# Substitutions in a minibinder against a PPOX class probable F420-dependent enzyme

The target is a PPOX class probable F420-dependent enzyme from the Terrabacteria group.

Target sequence: MTEKATIPDEYKELLDAPVAILATNGPSGRPQVSAISFLYDAEDGLIKISLNDTRQKMKNLRRDPKCTLLIVDPQTPFRTLEIRADAEIQPDPDFSWCARIGQGKYNADFRVHDKPGETRSLVILHPKRVVGTDLRR

Starting minibinder sequence: SSPYRYLAELNELLEAHGKATDPDVRKELEERMIVIIVEFSSGYPEFVKPILHMLDDIQDNAKTPEETEEGFRQVIDLLAEIAAADPNPPN

Every structure and effect reported here comes from computational prediction, not from measurement.

## Leu52→Phe and Asp56→His

This design places two ring-bearing side chains on binder helix 3, replacing a leucine and an acid. The starting design, which is the current lead, has no reliable placement on the target, so neither original residue has assignable contacts. The pair likely makes the binder looser than the current lead. The variant cannot be placed either, and the cause remains unclear.

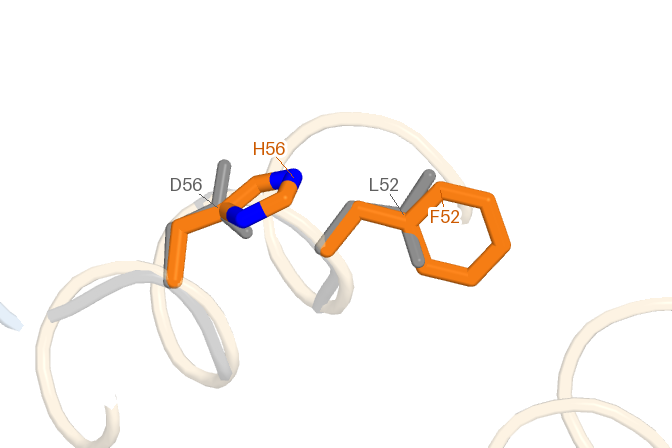
Leu52→Phe and Asp56→His are shown with the old binder laid onto the new pose, old side chains gray and new ones orange; target residues, blue in close-ups, are too distant to appear. Only one of the repeated predictions is pictured each time, with dashes for its possible hydrogen bonds; some don't hold up in repeat predictions, and the text doesn't count them.

## Ser41→Met and Asp60→Phe

Ser41 on binder helix 2 and Asp60 on helix 3, both with undetermined contacts, become larger and hydrophobic. One would expect this variant to bind the target more weakly than the current lead. Its orientation remains uncertain, and neither substitution can be blamed individually.

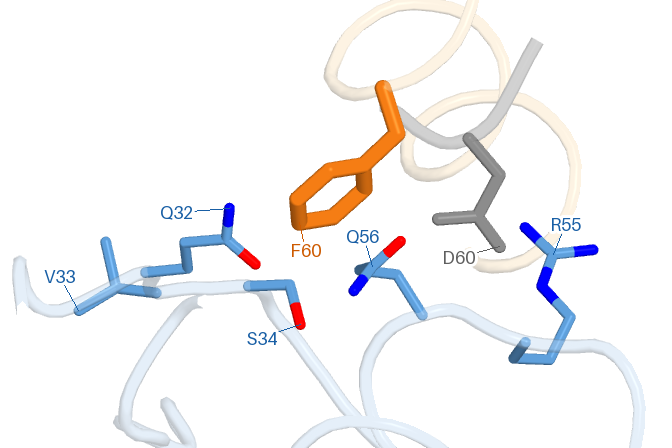
Asp60→Phe is shown with target Gln32, Val33, Ser34, Arg55 and Gln56.

## Asp60→Glu

Here binder Asp60 keeps its charge and gains one methylene group. The modelled variant engages the target less strongly than the current lead does. No dependable binding geometry emerges to show why the longer acid is disfavored.

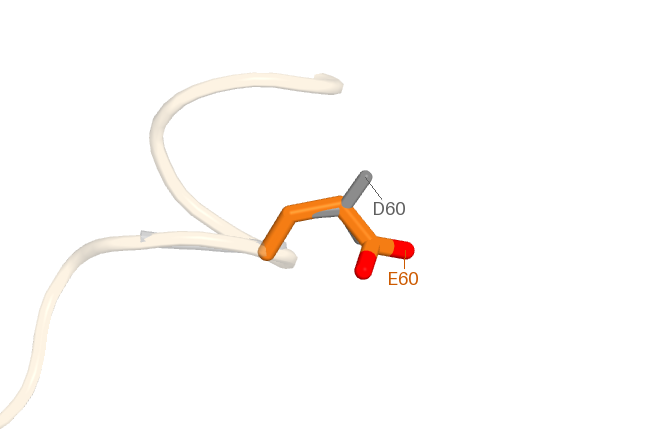
Asp60→Glu is shown with the old binder laid onto the new pose and no target residue in range.

## Leu52→Arg and Gln59→Glu

Two uncharged residues of binder helix 3, neither with established partners, take on opposite charges. In predicted binding, the advantage goes to the current lead. The complex is still poorly defined and offers no structural explanation.

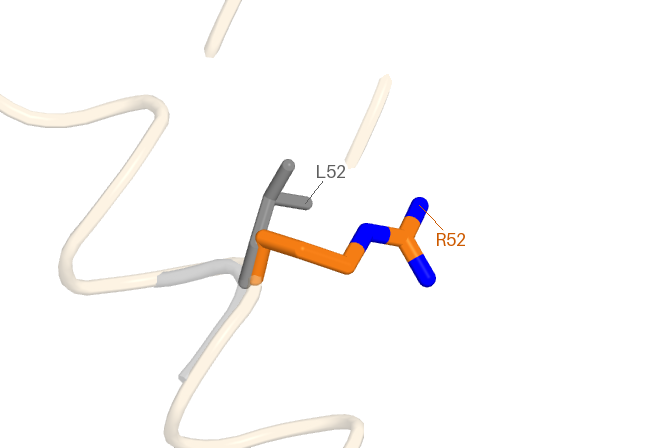
Leu52→Arg is shown with the old binder superimposed on the new pose and no target residue near enough to draw.

## Asp56→Tyr

Binder Asp56, whose contacts are undetermined, trades its carboxylate for a neutral aromatic side chain. Against the current lead, the computed result is worse. Both designs that remove this acid fare poorly, which hints that it is useful, although neither provides a trustworthy structure.

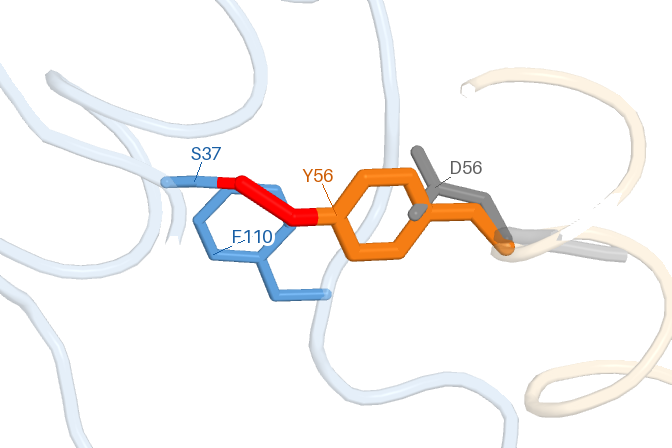
Asp56→Tyr is shown with target Ser37 and Phe110, the old binder laid onto the new pose.

## Val48→Ile and Asp60→Tyr

Both substitutions add bulk to binder helix 3, at positions with no defined contacts in the current lead. Together they likely loosen binding. The binder again finds no convincing position, so the loss is unexplained and the starting design stays in the lead.

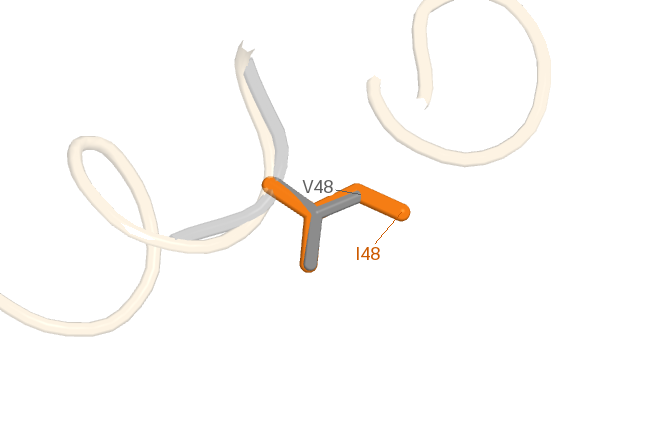
Val48→Ile is shown with the old binder overlaid on the new pose and no target residue nearby.

## Tyr6→Arg

Tyr6 on binder helix 1, with no assignable partner, becomes a flexible, positively charged residue. One would expect the variant to bind about as tightly as the current lead. Arg6 makes no persistent contact with the target, which may explain the lack of effect. The substitution is not kept.

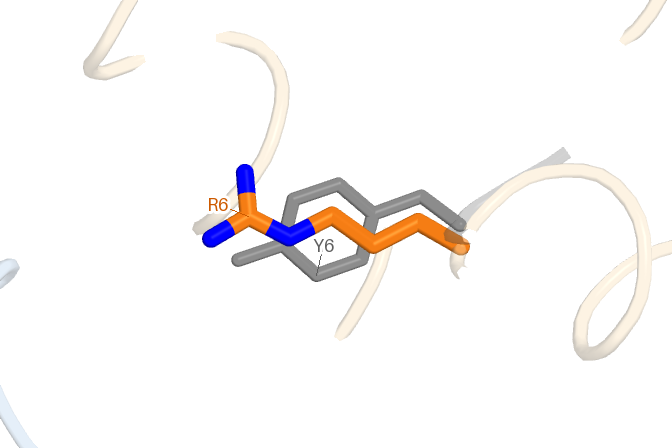
Tyr6→Arg is shown with no target residue close enough to draw.

## Val38→Gly

This substitution removes the branched side chain of Val38 on binder helix 2, whose contacts are likewise undetermined. The modelled variant engages the target far more strongly than the current lead does, and it takes over as lead.

The binder now has a defined position, with Gly38 just grazing target Val19. So slight a contact is unlikely to supply the gain itself. Glycine usually costs a helix some stability, so the more plausible benefit is clearance: removing the valine may let the helix lie close against the target.

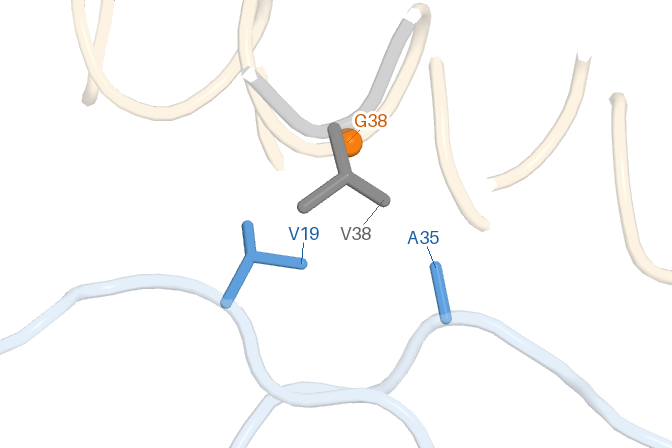
Val38→Gly is shown with target Val19 and Ala35.

## Lys27→Ile

Lys27 on binder helix 2, which has no consistent target contact, becomes an uncharged, branched residue. Predicted binding favors the variant over the current lead, and Ile27 is carried forward. The isoleucine also lacks a stable partner, so direct contacts do not explain the gain. Removing a positive charge in the vicinity of target Arg30 is one possible contribution.

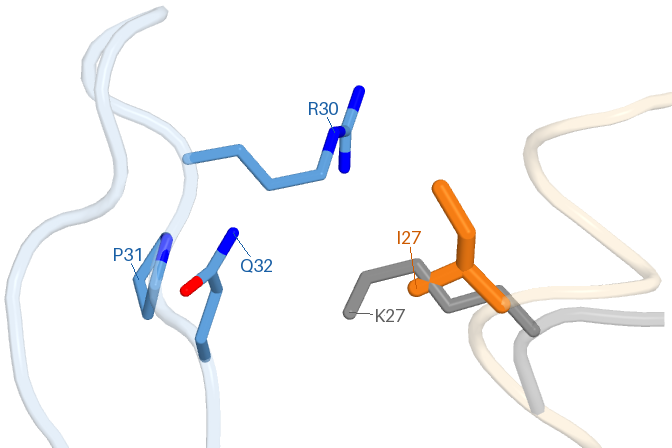
Lys27→Ile is shown with target Arg30, Pro31 and Gln32.

## Ser2→Arg and Lys49→Val

Ser2 on binder helix 1 has no lasting target contact. Lys49 on helix 3 rests against target Phe110 and hydrogen-bonds to its backbone, but also lies near the positive charge of target Arg120. Against the current lead, the double substitution is computed to be better, and both changes are kept.

Arg2 forms a hydrogen bond to the backbone of target Pro74. Val49 preserves the packing against Phe110, while the lysine's hydrogen bond and charge disappear. Either the new bond or relief from repulsion could account for the gain, and this design does not separate them.

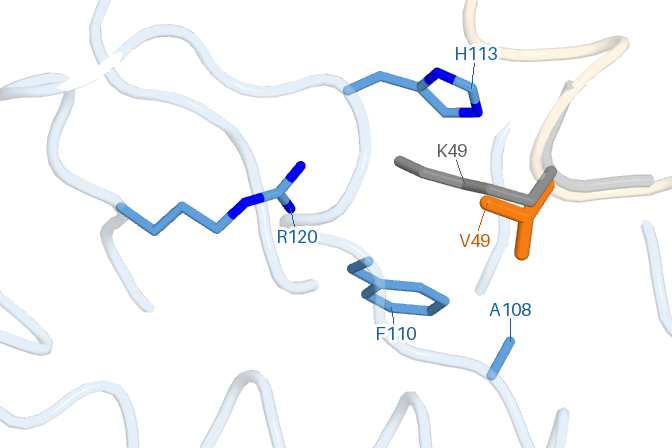
Lys49→Val is shown with target Ala108, Phe110, His113 and Arg120.

## Arg2→Gln

Binder Arg2, which hydrogen-bonds to the backbone of target Pro74, becomes a shorter, neutral amide. This likely leaves binding neither tighter nor looser than in the current lead, which retains Arg2. Gln2 has no regular target contact, so the bond appears dispensable. That points to Lys49→Val as the likelier source of the preceding gain, although it is never tested alone.

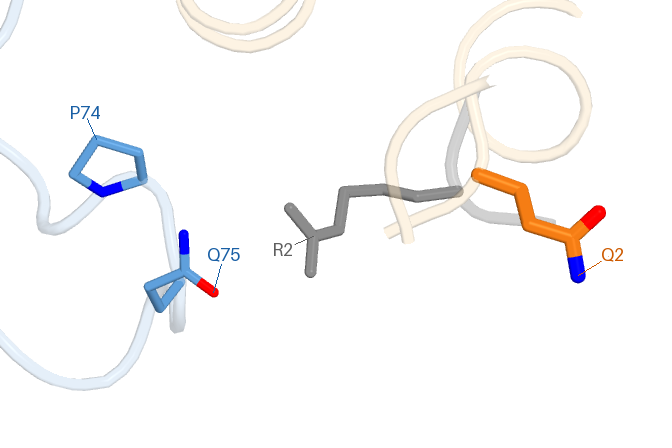
Arg2→Gln is shown with target Pro74 and Gln75.

## Val49→Ala

Binder Val49, which sits against target Phe110, is trimmed to alanine. One would expect this variant to bind about as tightly as the current lead, and Val49 stays. Ala49 still reaches Phe110. Taken with the lysine result, this suggests that a small uncharged side chain is sufficient here.

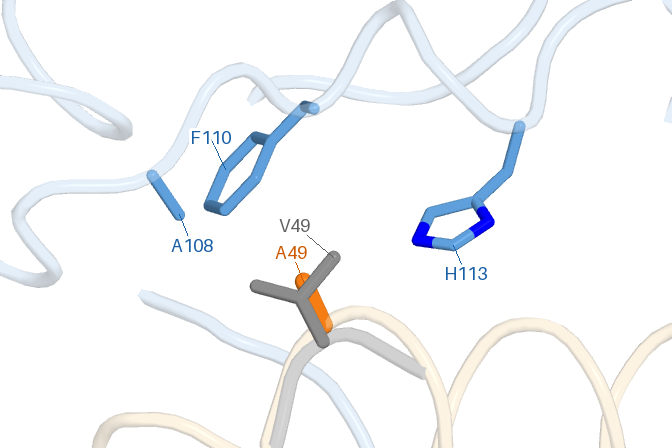
Val49→Ala is shown with target Ala108, Phe110 and His113.

## Pro50→Glu and Gln59→Arg

On binder helix 3, Pro50 only brushes target His113, while Gln59 hydrogen-bonds to the backbone of target Val33. With both replaced by charged residues, the modelled variant engages the target about as strongly as the current lead does. Neither change is kept.

Glu50 remains at the fringe of His113. Arg59 maintains the bond to Val33 and adds packing against target Gln32. Glutamine and arginine can both donate a hydrogen bond to a strand backbone, which may make them interchangeable here.

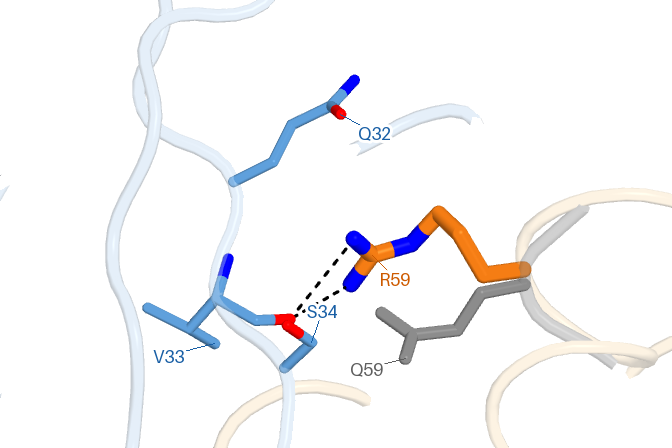
Gln59→Arg is shown with target Gln32, Val33 and Ser34.

## Glu39→Leu and Asp57→Glu

Glu39 on binder helix 2 makes only glancing contact with target Val72, and Asp57 on helix 3 forms a salt bridge with target Arg55. The first becomes hydrophobic and the second a longer acid. In predicted binding, the variant has the advantage over the current lead and replaces it.

Leu39 packs against Val72 and Glu57 preserves the salt bridge, although a backbone hydrogen bond between binder Asp56 and target Arg55 is lost. Leucine is a better chemical match for valine than a carboxylate is, which offers a plausible reason for the gain. The longer reach of Glu57 could also contribute, as neither substitution is isolated.

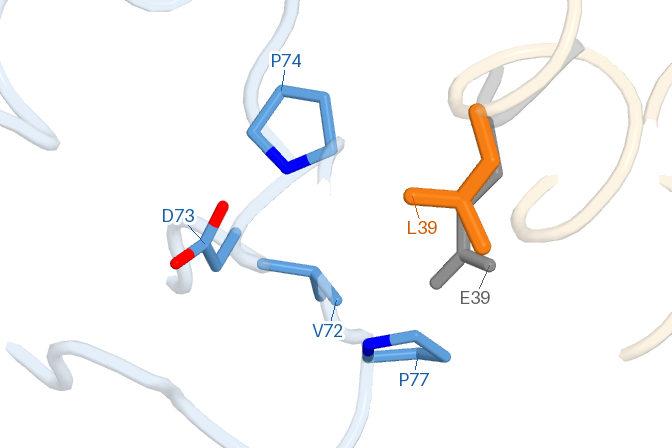
Glu39→Leu is shown with target Val72, Asp73, Pro74 and Pro77.

## Gly38→Arg

Binder Gly38, in marginal contact with target Val19, receives a long, charged side chain. Against the current lead, the computed result is far worse, and glycine is retained.

Arg38 presses against target Val19, Ala20, Ile21 and Val72. Binder Leu52 gains contact with target Ser37, but binder Ile34 and Leu39 lose their packing against target Ser34 and Val72, respectively. The arginine probably wedges the helix away while placing a charge on a nonpolar patch. Since valine also does far worse than glycine, lack of room is the simplest shared explanation.

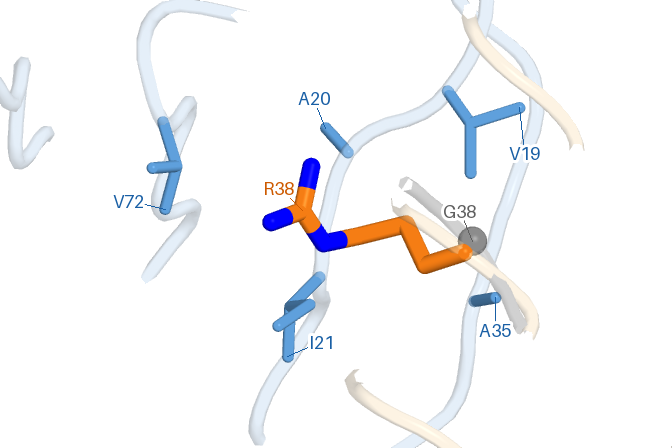
Gly38→Arg is shown with target Val19, Ala20, Ile21, Ala35 and Val72.

## Val25→Glu and Pro50→Glu

Val25 on binder helix 2 has no sustained target contact, and Pro50 on helix 3 lightly touches target His113. Changing both to glutamate likely makes the binder neither tighter nor looser than the current lead, which is unchanged. Glu25 finds no partner and Glu50 only skims His113, while binder Pro45 gains packing against target Pro18. Both substituted positions seem too peripheral to matter much.

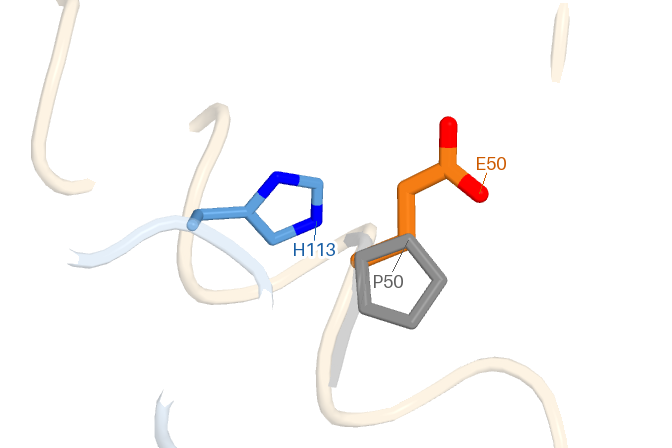
Pro50→Glu is shown with target His113.

## The final design

The best design overall carries Ser2→Arg, Lys27→Ile, Val38→Gly, Glu39→Leu, Lys49→Val and Asp57→Glu. It is predicted to bind far better than the starting design, and its interface is modelled with confidence.

Final sequence: SRPYRYLAELNELLEAHGKATDPDVRIELEERMIVIIGLFSSGYPEFVVPILHMLDEIQDNAKTPEETEEGFRQVIDLLAEIAAADPNPPN

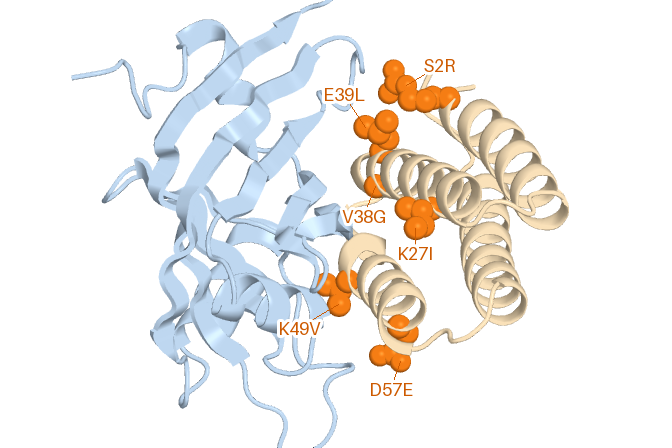
The final complex is shown with the target pale blue, the binder pale orange and the side chains that differ from the start as orange spheres.

## What the predictions favor against this target

Binder helices 2 and 3 carry the interface. On helix 2, the predictions favor glycine at position 38, flanked by nonpolar side chains: Ile34, Val35 and Leu39 meet target Ser34, Ile21 and Val72, respectively. Binder Glu31 extends this surface to target Val33, and binder Ser42 to target Pro18 and Pro74. Isoleucine is preferred to lysine at position 27, though the contacts do not show why.

Helix 3 begins its contact with nonpolar packing. Binder Val48 meets target Val19 and Tyr106, and binder Leu52 meets target Ala35 and Ile36. Valine or alanine at position 49 suits target Phe110.

Further along, the favored surface is polar and acidic. Binder Asp56, Glu57 and Asp60 form salt bridges with target Arg55, to which binder His53 also hydrogen-bonds. Asp56 additionally pairs with target Lys57, and Asp60 bonds to the backbone of target Gln56. A hydrogen-bonding glutamine or arginine at position 59 reaches the backbone of target Val33.

The predictions argue most strongly against bulk at binder position 38. More tentatively, they disfavor an acid at 39 and a positive charge at 49. Leu52, Asp56 and Asp60 are best left in place, since every design that alters them fares worse, although those comparisons rest on uncertain structures and often on paired substitutions. Binder positions 2, 6, 25 and 50 appear to tolerate the changes tried.